Scientist: A loop tyrosine stands out at this site on our target, an archaeal YbaK/aminoacyl-tRNA synthetase-associated domain-containing protein.

The target sequence is: MQNTKMLQDFIKTNKLSAEIIQCTGEVHTAVKAAAQVDDPEAAAKSIVLIDSDEEPLLVILLGKNKIDFQKIKEILKVKDVRLAEPEEVLRITGYEVGGVPPISIYGIKTFIDKAVVEKEEIFCGGGDPNHLMKIKTKEILENVDEISIEDVKK

The starting minibinder, 63 residues long, is: SEEFANAERELAFEQIFRYKGERMAKLSYRATSYDTGKEAFIIYLFVFRDGRWHLAQVQEAPI

Folding the sequences together gives this model.
């Protein structure tokens, strides 16, 4: 499978210290991913939203948190926002749901929740549902072109 | 991959944006292999430099 290949190439090209980790079993959710790592509170998820202007947004938040859609609408100044469908996630990002990383996705506005950046390092999607990525939050901030730190959790 | 070289293709998503000051185009095609019937999104990323578009990346995302 080539999805982790694109992420690995991004890590190599940008000389990141991020590490892709192959996981055992079911790592399709942040809860299951947290069971595979040393610090379960540092497991993060990447969620793709579509706003009422049909613009995509990537939201990075801790796996234990839930998105506050009202806060998202207020920050974006849009009428509505919805979860992207799995096929939308795939065609927009190139990654399937459960494997979406916080980096290597071009042309997508990104909100990273402040609780995530308070962690020095997180575990997140590693390019497909069978891989995680361990990455320093500093490297996310430095390698995503359109990223802002926001309070987007309930 | 060679699997999708002989494939029906339909544009499913397109986007023009700026990245590090350069214009870029993302084009995602739904491809169906005539050989296997398998489907994937083939995602092309182009950058505009020196008055023309250059292919910067191709990604294959199986459906």
């Amino acid at each position: 499978m080539q999805n982790t290949k694109m992420l690995q190439d991004f890590i190599k090209t940008n000389k990141l210290s991020a590490e892709i980790i192959q996981c055992t079993g079911e790592v399709h959710t942040a809860v299951k991913a947290a069971a595979q790592v040393d610090d379960p509170e540092a497991a993060a998820k990447s969620i793709v939203l579509i706003d009422s202007d049909e613009e995509p947004l990537l939201v990075i938040l801790l796996g234990k948190n839930k998105i506050d859609f009202q806060k998202i609408k207020e920050i974006l100044k849009v009428k509505d926002v919805r979860l992207a469908e799995p096929e939308e996630v795939l065609r927009i990002t190139g990654y399937e749901v459960g494997g979406v990383p916080p980096i290597s996705i071009y042309g997508i506005k990104t909100f990273i929740d402040k609780a995530v950046v308070e962690k020095e390092e997180i575990f997140c999607g590693g390019g497909d549902p069978n891989h995680l990525m361990k990455i320093k939050t500093k490297e996310i901030l430095e390698n995503v072109d359109e990223i802002s730190i926001e309070d987007v959790k309930k | 991959s060679e699997e999708f070289a002989n494939a029906e293709r339909e544009l499913a998503f397109e986007q023009i944006f700026r990245y590090k000051g350069e214009r870029m185009a993302k084009l995602s095609y739904r491809a169906t292999s005539y050989d296997t019937g398998k489907e994937a999104f083939i995602i092309y990323l182009f950058v505009f430099r020196d008055g023309r578009w250059h292919l910067a990346q191709v990604q294959e995302a199986p459906i």

How do they meet?

Colleague: The structures and binding outcomes all come from computed models of the interface, not from measurement. That tyrosine, the target's Y106, lies against F17, Y19 and L45 on the binder's strands. The binder's F41 rests on a target helix carrying E87, L90 and R91, while its Q57 and Q59 touch target M6.

Scientist: What happens if the binder has F to L at position 17, K to E at position 20 and P to L at position 62?

Colleague: Predicted binding is much weaker. Originally, binder F17 lies against target Y106 and G107, K20 grazes target D145, and P62 touches target M1. The variant has no reliable placement. Losing an aromatic ring or putting an acid near D145 could hurt, but their effects cannot be separated.

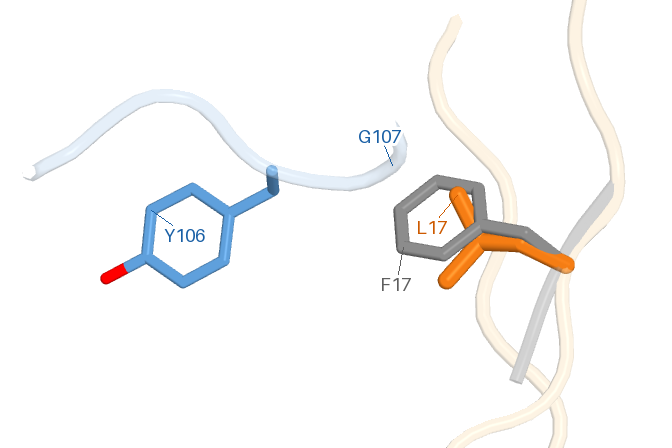
F to L at position 17 is overlaid on the earlier pose, with the old side chain gray, the new one orange, and target Y106 and G107 blue. The close-ups each come from a single predicted structure, whose polar contacts are dashed; the text counts only contacts that most of the models share.

Scientist: And K to F at position 26, in the second strand?

Colleague: That variant is predicted to bind far more weakly. The lysine hydrogen-bonds to the target backbone at I92 and Y106. A phenyl ring cannot donate those bonds, which probably explains why no convincing complex emerges.

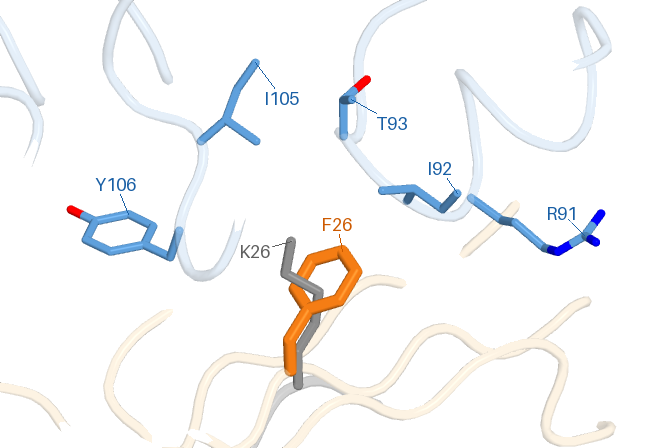
K to F at position 26 is overlaid on the earlier pose near target I92, I105 and Y106.

Scientist: What about F to Y at position 17, S to D at position 28 and I to A at position 63?

Colleague: Predicted binding is much weaker, so the starting design remains the incumbent. Besides the F17 contacts, this puts at risk binder S28's hydrogen bond to the backbone of target R91 and binder I63's contact with target L90. Aspartate would be a poor partner for a backbone carbonyl, though the variant's position is too uncertain to assign blame.

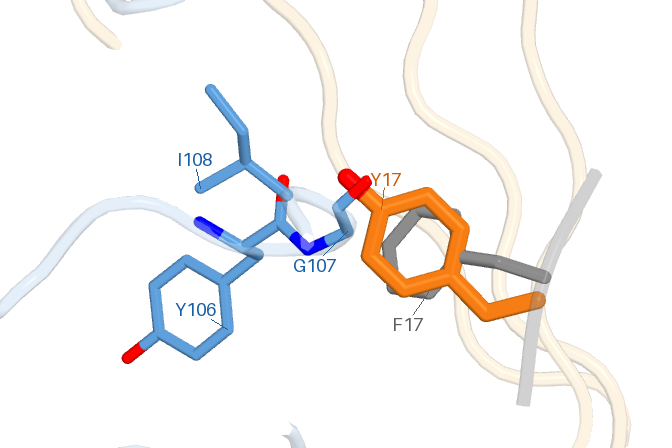
F to Y at position 17 is overlaid on the earlier pose beside target Y106, G107 and I108.

Scientist: Along the first strand, what about A to E at position 12, Q to R at position 15 and Y to F at position 19?

Colleague: This variant is predicted to bind more tightly and becomes the incumbent. Where alanine only brushes target R91, E12 lies against it and forms a salt bridge. R15 trades glutamine's backbone hydrogen bond with target G107 for a salt bridge to target E55. F19 keeps target Y106, adds target F10 and bonds through its backbone to target D145. Binder K20 also gains hydrogen bonds to target N14 and N143. Charge pairing and hydrophobic packing may both contribute.

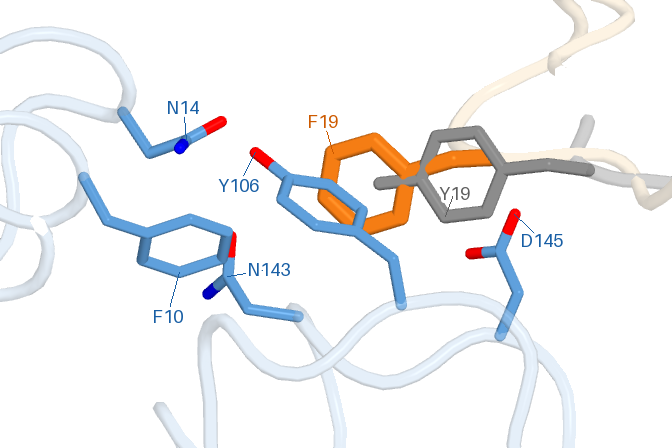
Y to F at position 19 is shown with target F10, N14, Y106, N143 and D145.

Scientist: From there, how do E to D at position 12 and K to R at position 26 fare?

Colleague: They make predicted binding far weaker, with no dependable pose. In the incumbent, E12 pairs with target R91, and K26 bonds to the target backbone at I92, I105 and Y106. Both changes preserve charge, so reach and shape probably matter: aspartate is shorter, and arginine ends in a broader group.

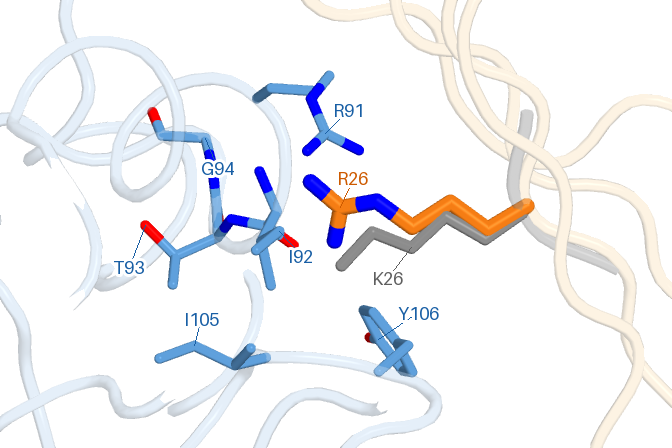
K to R at position 26 appears with target I92, I105 and Y106.

Scientist: Suppose we take R to Q at position 18, K to Q at position 20 and L to K at position 45.

Colleague: Then predicted binding is much weaker. Binder position 18 still only skims target D145. In the loop, Q20 keeps bonds to target N14 and D145 but loses N143. Binder K45 still touches target Y106, but brings a charge where leucine offers a nonpolar surface. Either that charge or the lost bond could be costly.

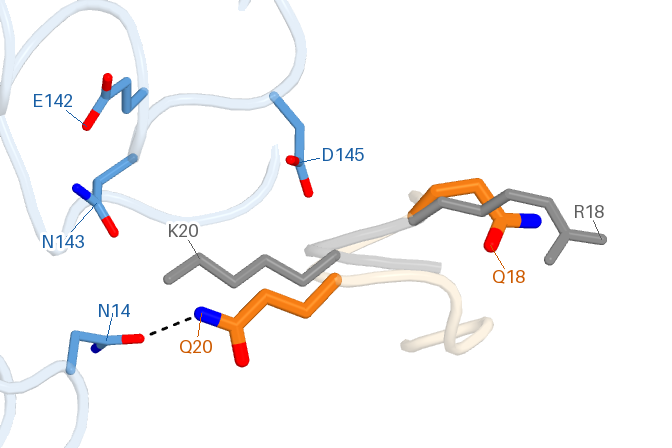
K to Q at position 20 and R to Q at position 18 appear with target N14, N143 and D145.

Scientist: What does A to E at position 61 do, in the fourth strand?

Colleague: The variant is predicted to bind far more weakly. The alanine sits against target L90, whereas the glutamate version finds no clear placement. A negative charge beside that leucine may lose water without gaining a partner.

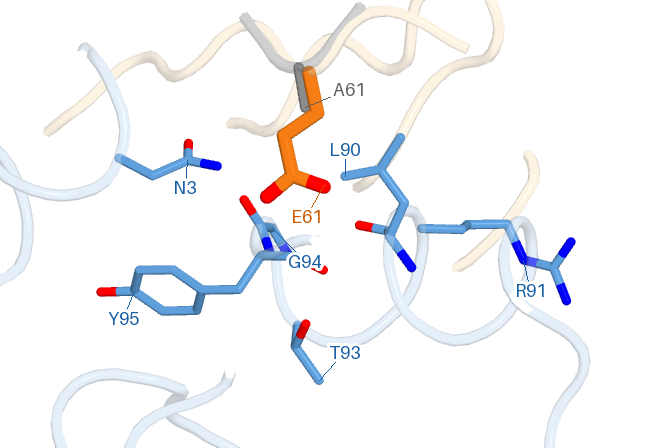
A to E at position 61 is overlaid on the earlier pose near target N3, L90 and G94.

Scientist: And E to Q at position 39 with A to N at position 61?

Colleague: Predicted binding is stronger, and both changes enter the incumbent. Binder position 39 has no lasting target contact either way. N61 keeps alanine's contact with target L90, and binder F19 gains packing against target D145. These contacts do not clearly explain the gain, though they suggest glutamate's trouble at 61 is charge or length rather than polarity alone.

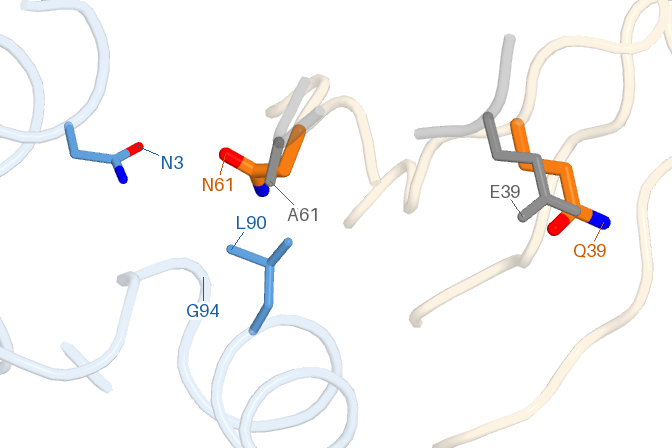
A to N at position 61 and E to Q at position 39 are shown with target N3, L90 and G94.

Scientist: How about K to R at position 26 with R to S at position 30?

Colleague: That pair is predicted to bind more weakly. R26 bonds to the target backbone at R91, I92 and Y106, giving up I105. S30 loses arginine's salt bridge to target E87. Binder E12 also loses its bridge to target R91, and binder F13 leaves target P56 and I92. Arginine can apparently fit at 26, but the combination seems to unsettle neighbouring contacts.

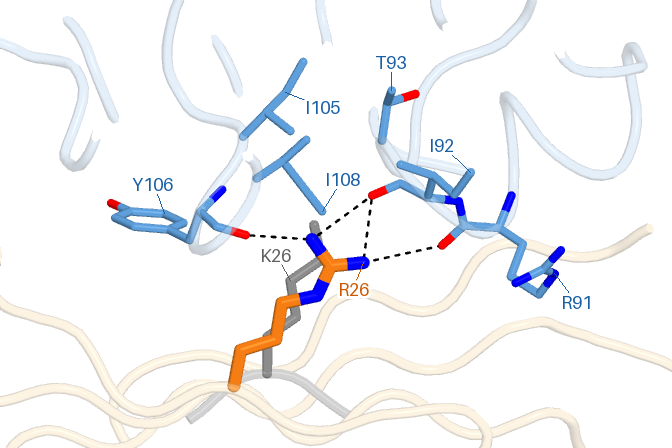
K to R at position 26 is drawn with target R91, I92, I105 and Y106.

Scientist: What does F to Y at position 17 do alone?

Colleague: It leaves predicted binding much weaker. Phenylalanine rests on target Y106 and G107, and with tyrosine no trustworthy arrangement appears. The only addition is a hydroxyl, so this spot probably lacks room or a bonding partner for it.

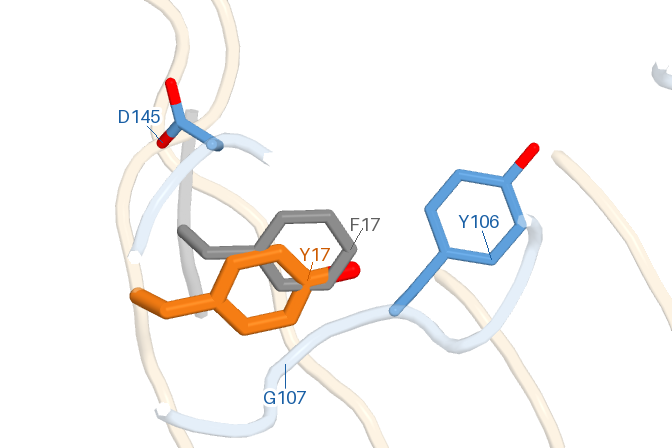
F to Y at position 17 is shown beside target Y106, G107 and D145.

Scientist: And E to A at position 12 with F to W at position 41?

Colleague: The result is predicted to bind much more weakly. A12 gives up the salt bridge and hardly reaches target R91. On the third strand, W41 keeps target L90 and R91 but loses E87, which also stops pairing with binder R30. The missing bridges may explain it, with the larger ring perhaps displacing E87.

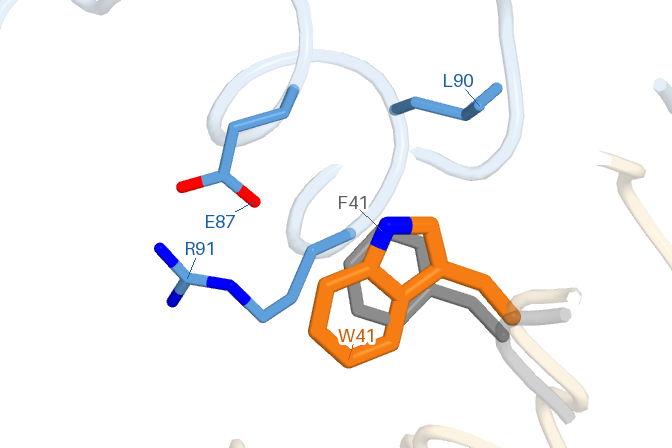
F to W at position 41 appears with target E87, L90 and R91.

Scientist: What about S to T at position 28, in the second strand?

Colleague: Predicted binding is stronger, making this the incumbent. Threonine keeps serine's hydrogen bond to the backbone of target R91 and adds packing against that residue. Its extra methyl group plausibly fills a little space while the hydroxyl does the same job.

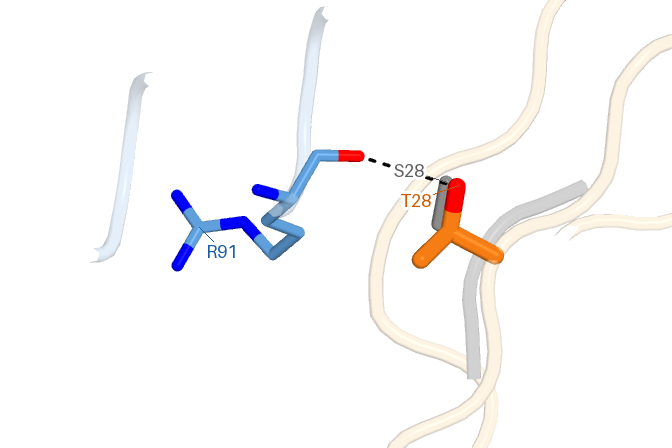
S to T at position 28 is drawn beside target R91.

Scientist: And E to D at position 3?

Colleague: Predicted binding is essentially unchanged, and the incumbent keeps E3. Neither acid in this binder loop makes a persistent target contact, so shortening it probably matters little.

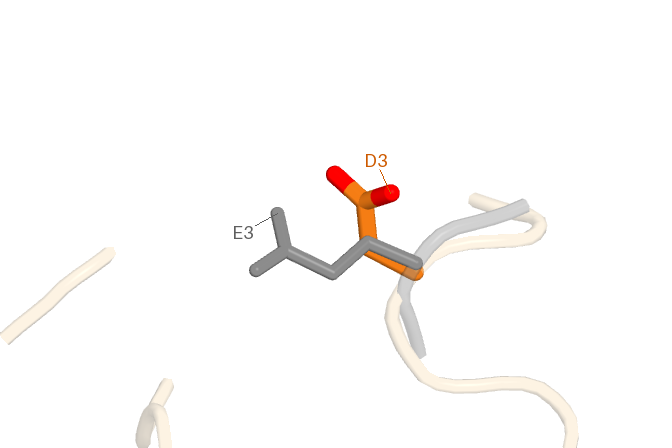
E to D at position 3 is shown with no target residue close enough to draw.

Scientist: What follows from E to D at position 12 and F to V at position 19?

Colleague: Much weaker predicted binding, without a settled pose. The incumbent's F19 touches target F10, Y106, N143 and D145, a span valine is unlikely to cover. Aspartate may also pair less well with target R91. Both variants containing D12 fare badly, but neither isolates it.

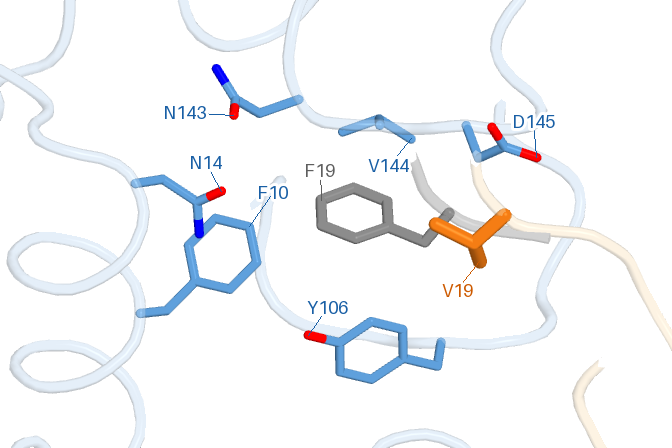
F to V at position 19 appears among target F10, Y106, N143 and D145.

Scientist: Consider E to P at position 12, F to Y at position 41 and L to V at position 45.

Colleague: That variant is predicted to bind far more weakly, and its contacts cannot be read reliably. Proline removes the acid that pairs with target R91 and may distort the strand. Tyrosine adds a hydroxyl to the ring lying on target E87, L90 and R91, while valine may fall short of target Y106. Any could contribute.

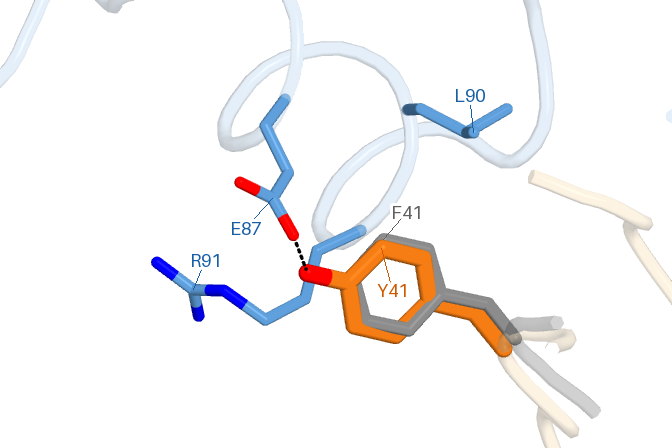
F to Y at position 41 is shown with target E87, L90 and R91.

Scientist: How about F to K at position 17, N to T at position 61 and I to H at position 63?

Colleague: Predicted binding is far weaker, and the placement is uncertain. In the incumbent, F17 touches target Y106, G107 and D145, N61 meets target L90, and I63 meets target E87. Given the sensitivity at 17, replacing its ring with a charged chain is a reasonable suspect, though the other changes may share the blame.

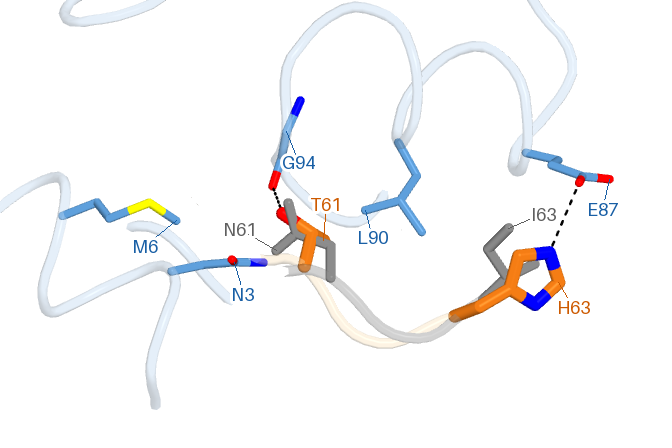
N to T at position 61 and I to H at position 63 appear with target E87, L90 and G94.

Scientist: And F to L at position 46, in the third strand?

Colleague: It is predicted to bind about as tightly, so the incumbent stays. Neither side chain steadily engages the target. Binder N61 gains a hydrogen bond to the backbone of target G94, without an evident benefit.

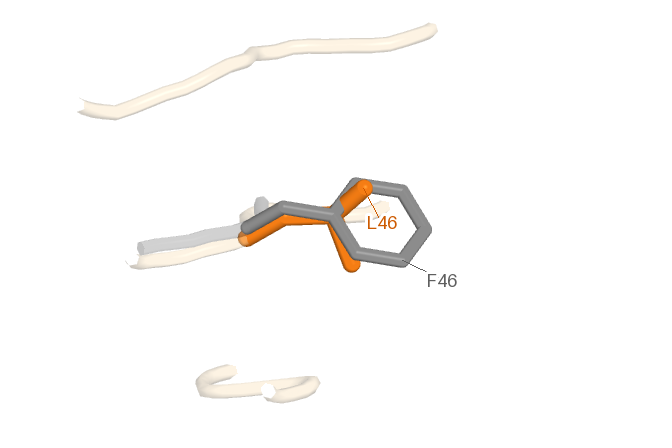
F to L at position 46 is shown with no target residue near enough to include.

Scientist: What about F to Y at position 13 with F to A at position 19?

Colleague: Predicted binding is much weaker. Y13 keeps target P56 and I92 and adds R91, but A19 loses the ring's packing and merely grazes target D145. Binder R15 switches its salt bridge from target E55 to E146, and binder K20 and K26 lose bonds to target N143 and I105, respectively. Removing the ring at 19 seems the likelier cause, though it is not isolated.

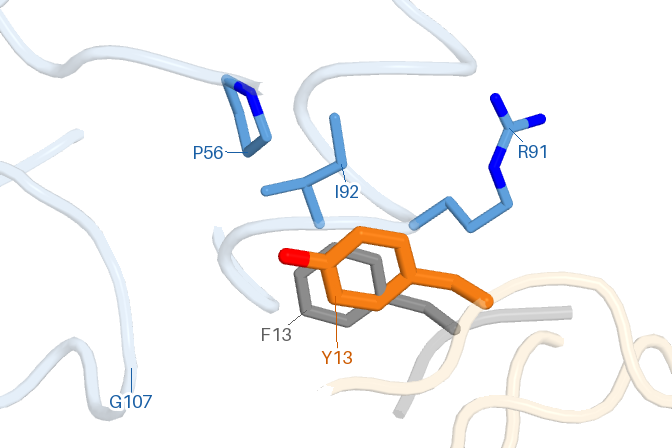
F to Y at position 13 is drawn with target P56, R91, I92 and G107.

Scientist: Which design comes out best overall?

Colleague: The incumbent carrying A to E at position 12, Q to R at position 15, Y to F at position 19, S to T at position 28, E to Q at position 39 and A to N at position 61. It is predicted to bind far more tightly than the start, with a confidently modelled interface.

Its sequence is: SEEFANAERELEFERIFRFKGERMAKLTYRATSYDTGKQAFIIYLFVFRDGRWHLAQVQENPI

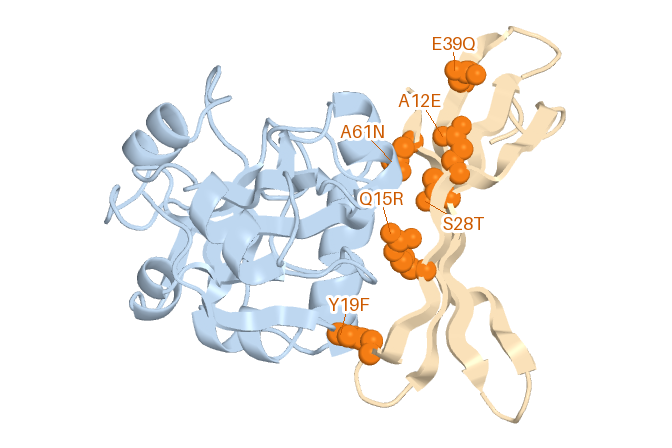
The whole final complex shows the target in pale blue and the binder in pale orange, with side chains that differ from the start as orange spheres.

Scientist: So what does this target want from a binder?

Colleague: Around target Y106, the predictions favor a nonpolar surface made of binder F17, F19, M24 and L45, with K26 donating hydrogen bonds to the target backbone. Along the target's E87 to I92 stretch, they favor phenylalanines at binder positions 13 and 41, threonine at 28 and a compact neutral residue such as asparagine at 61. Polar partners complete the fit: binder E12 with target R91, R15 with target E55, R30 with target E87, and K20 with target N14 and N143.

The clearest things to avoid, each from a single change, are tyrosine at 17, phenylalanine at 26 and glutamate at 61. The predictions also disfavor shortening or removing the acid at 12, shrinking 19, arginine at 26, enlarging 41 and charging 45, although that evidence comes only from combined changes.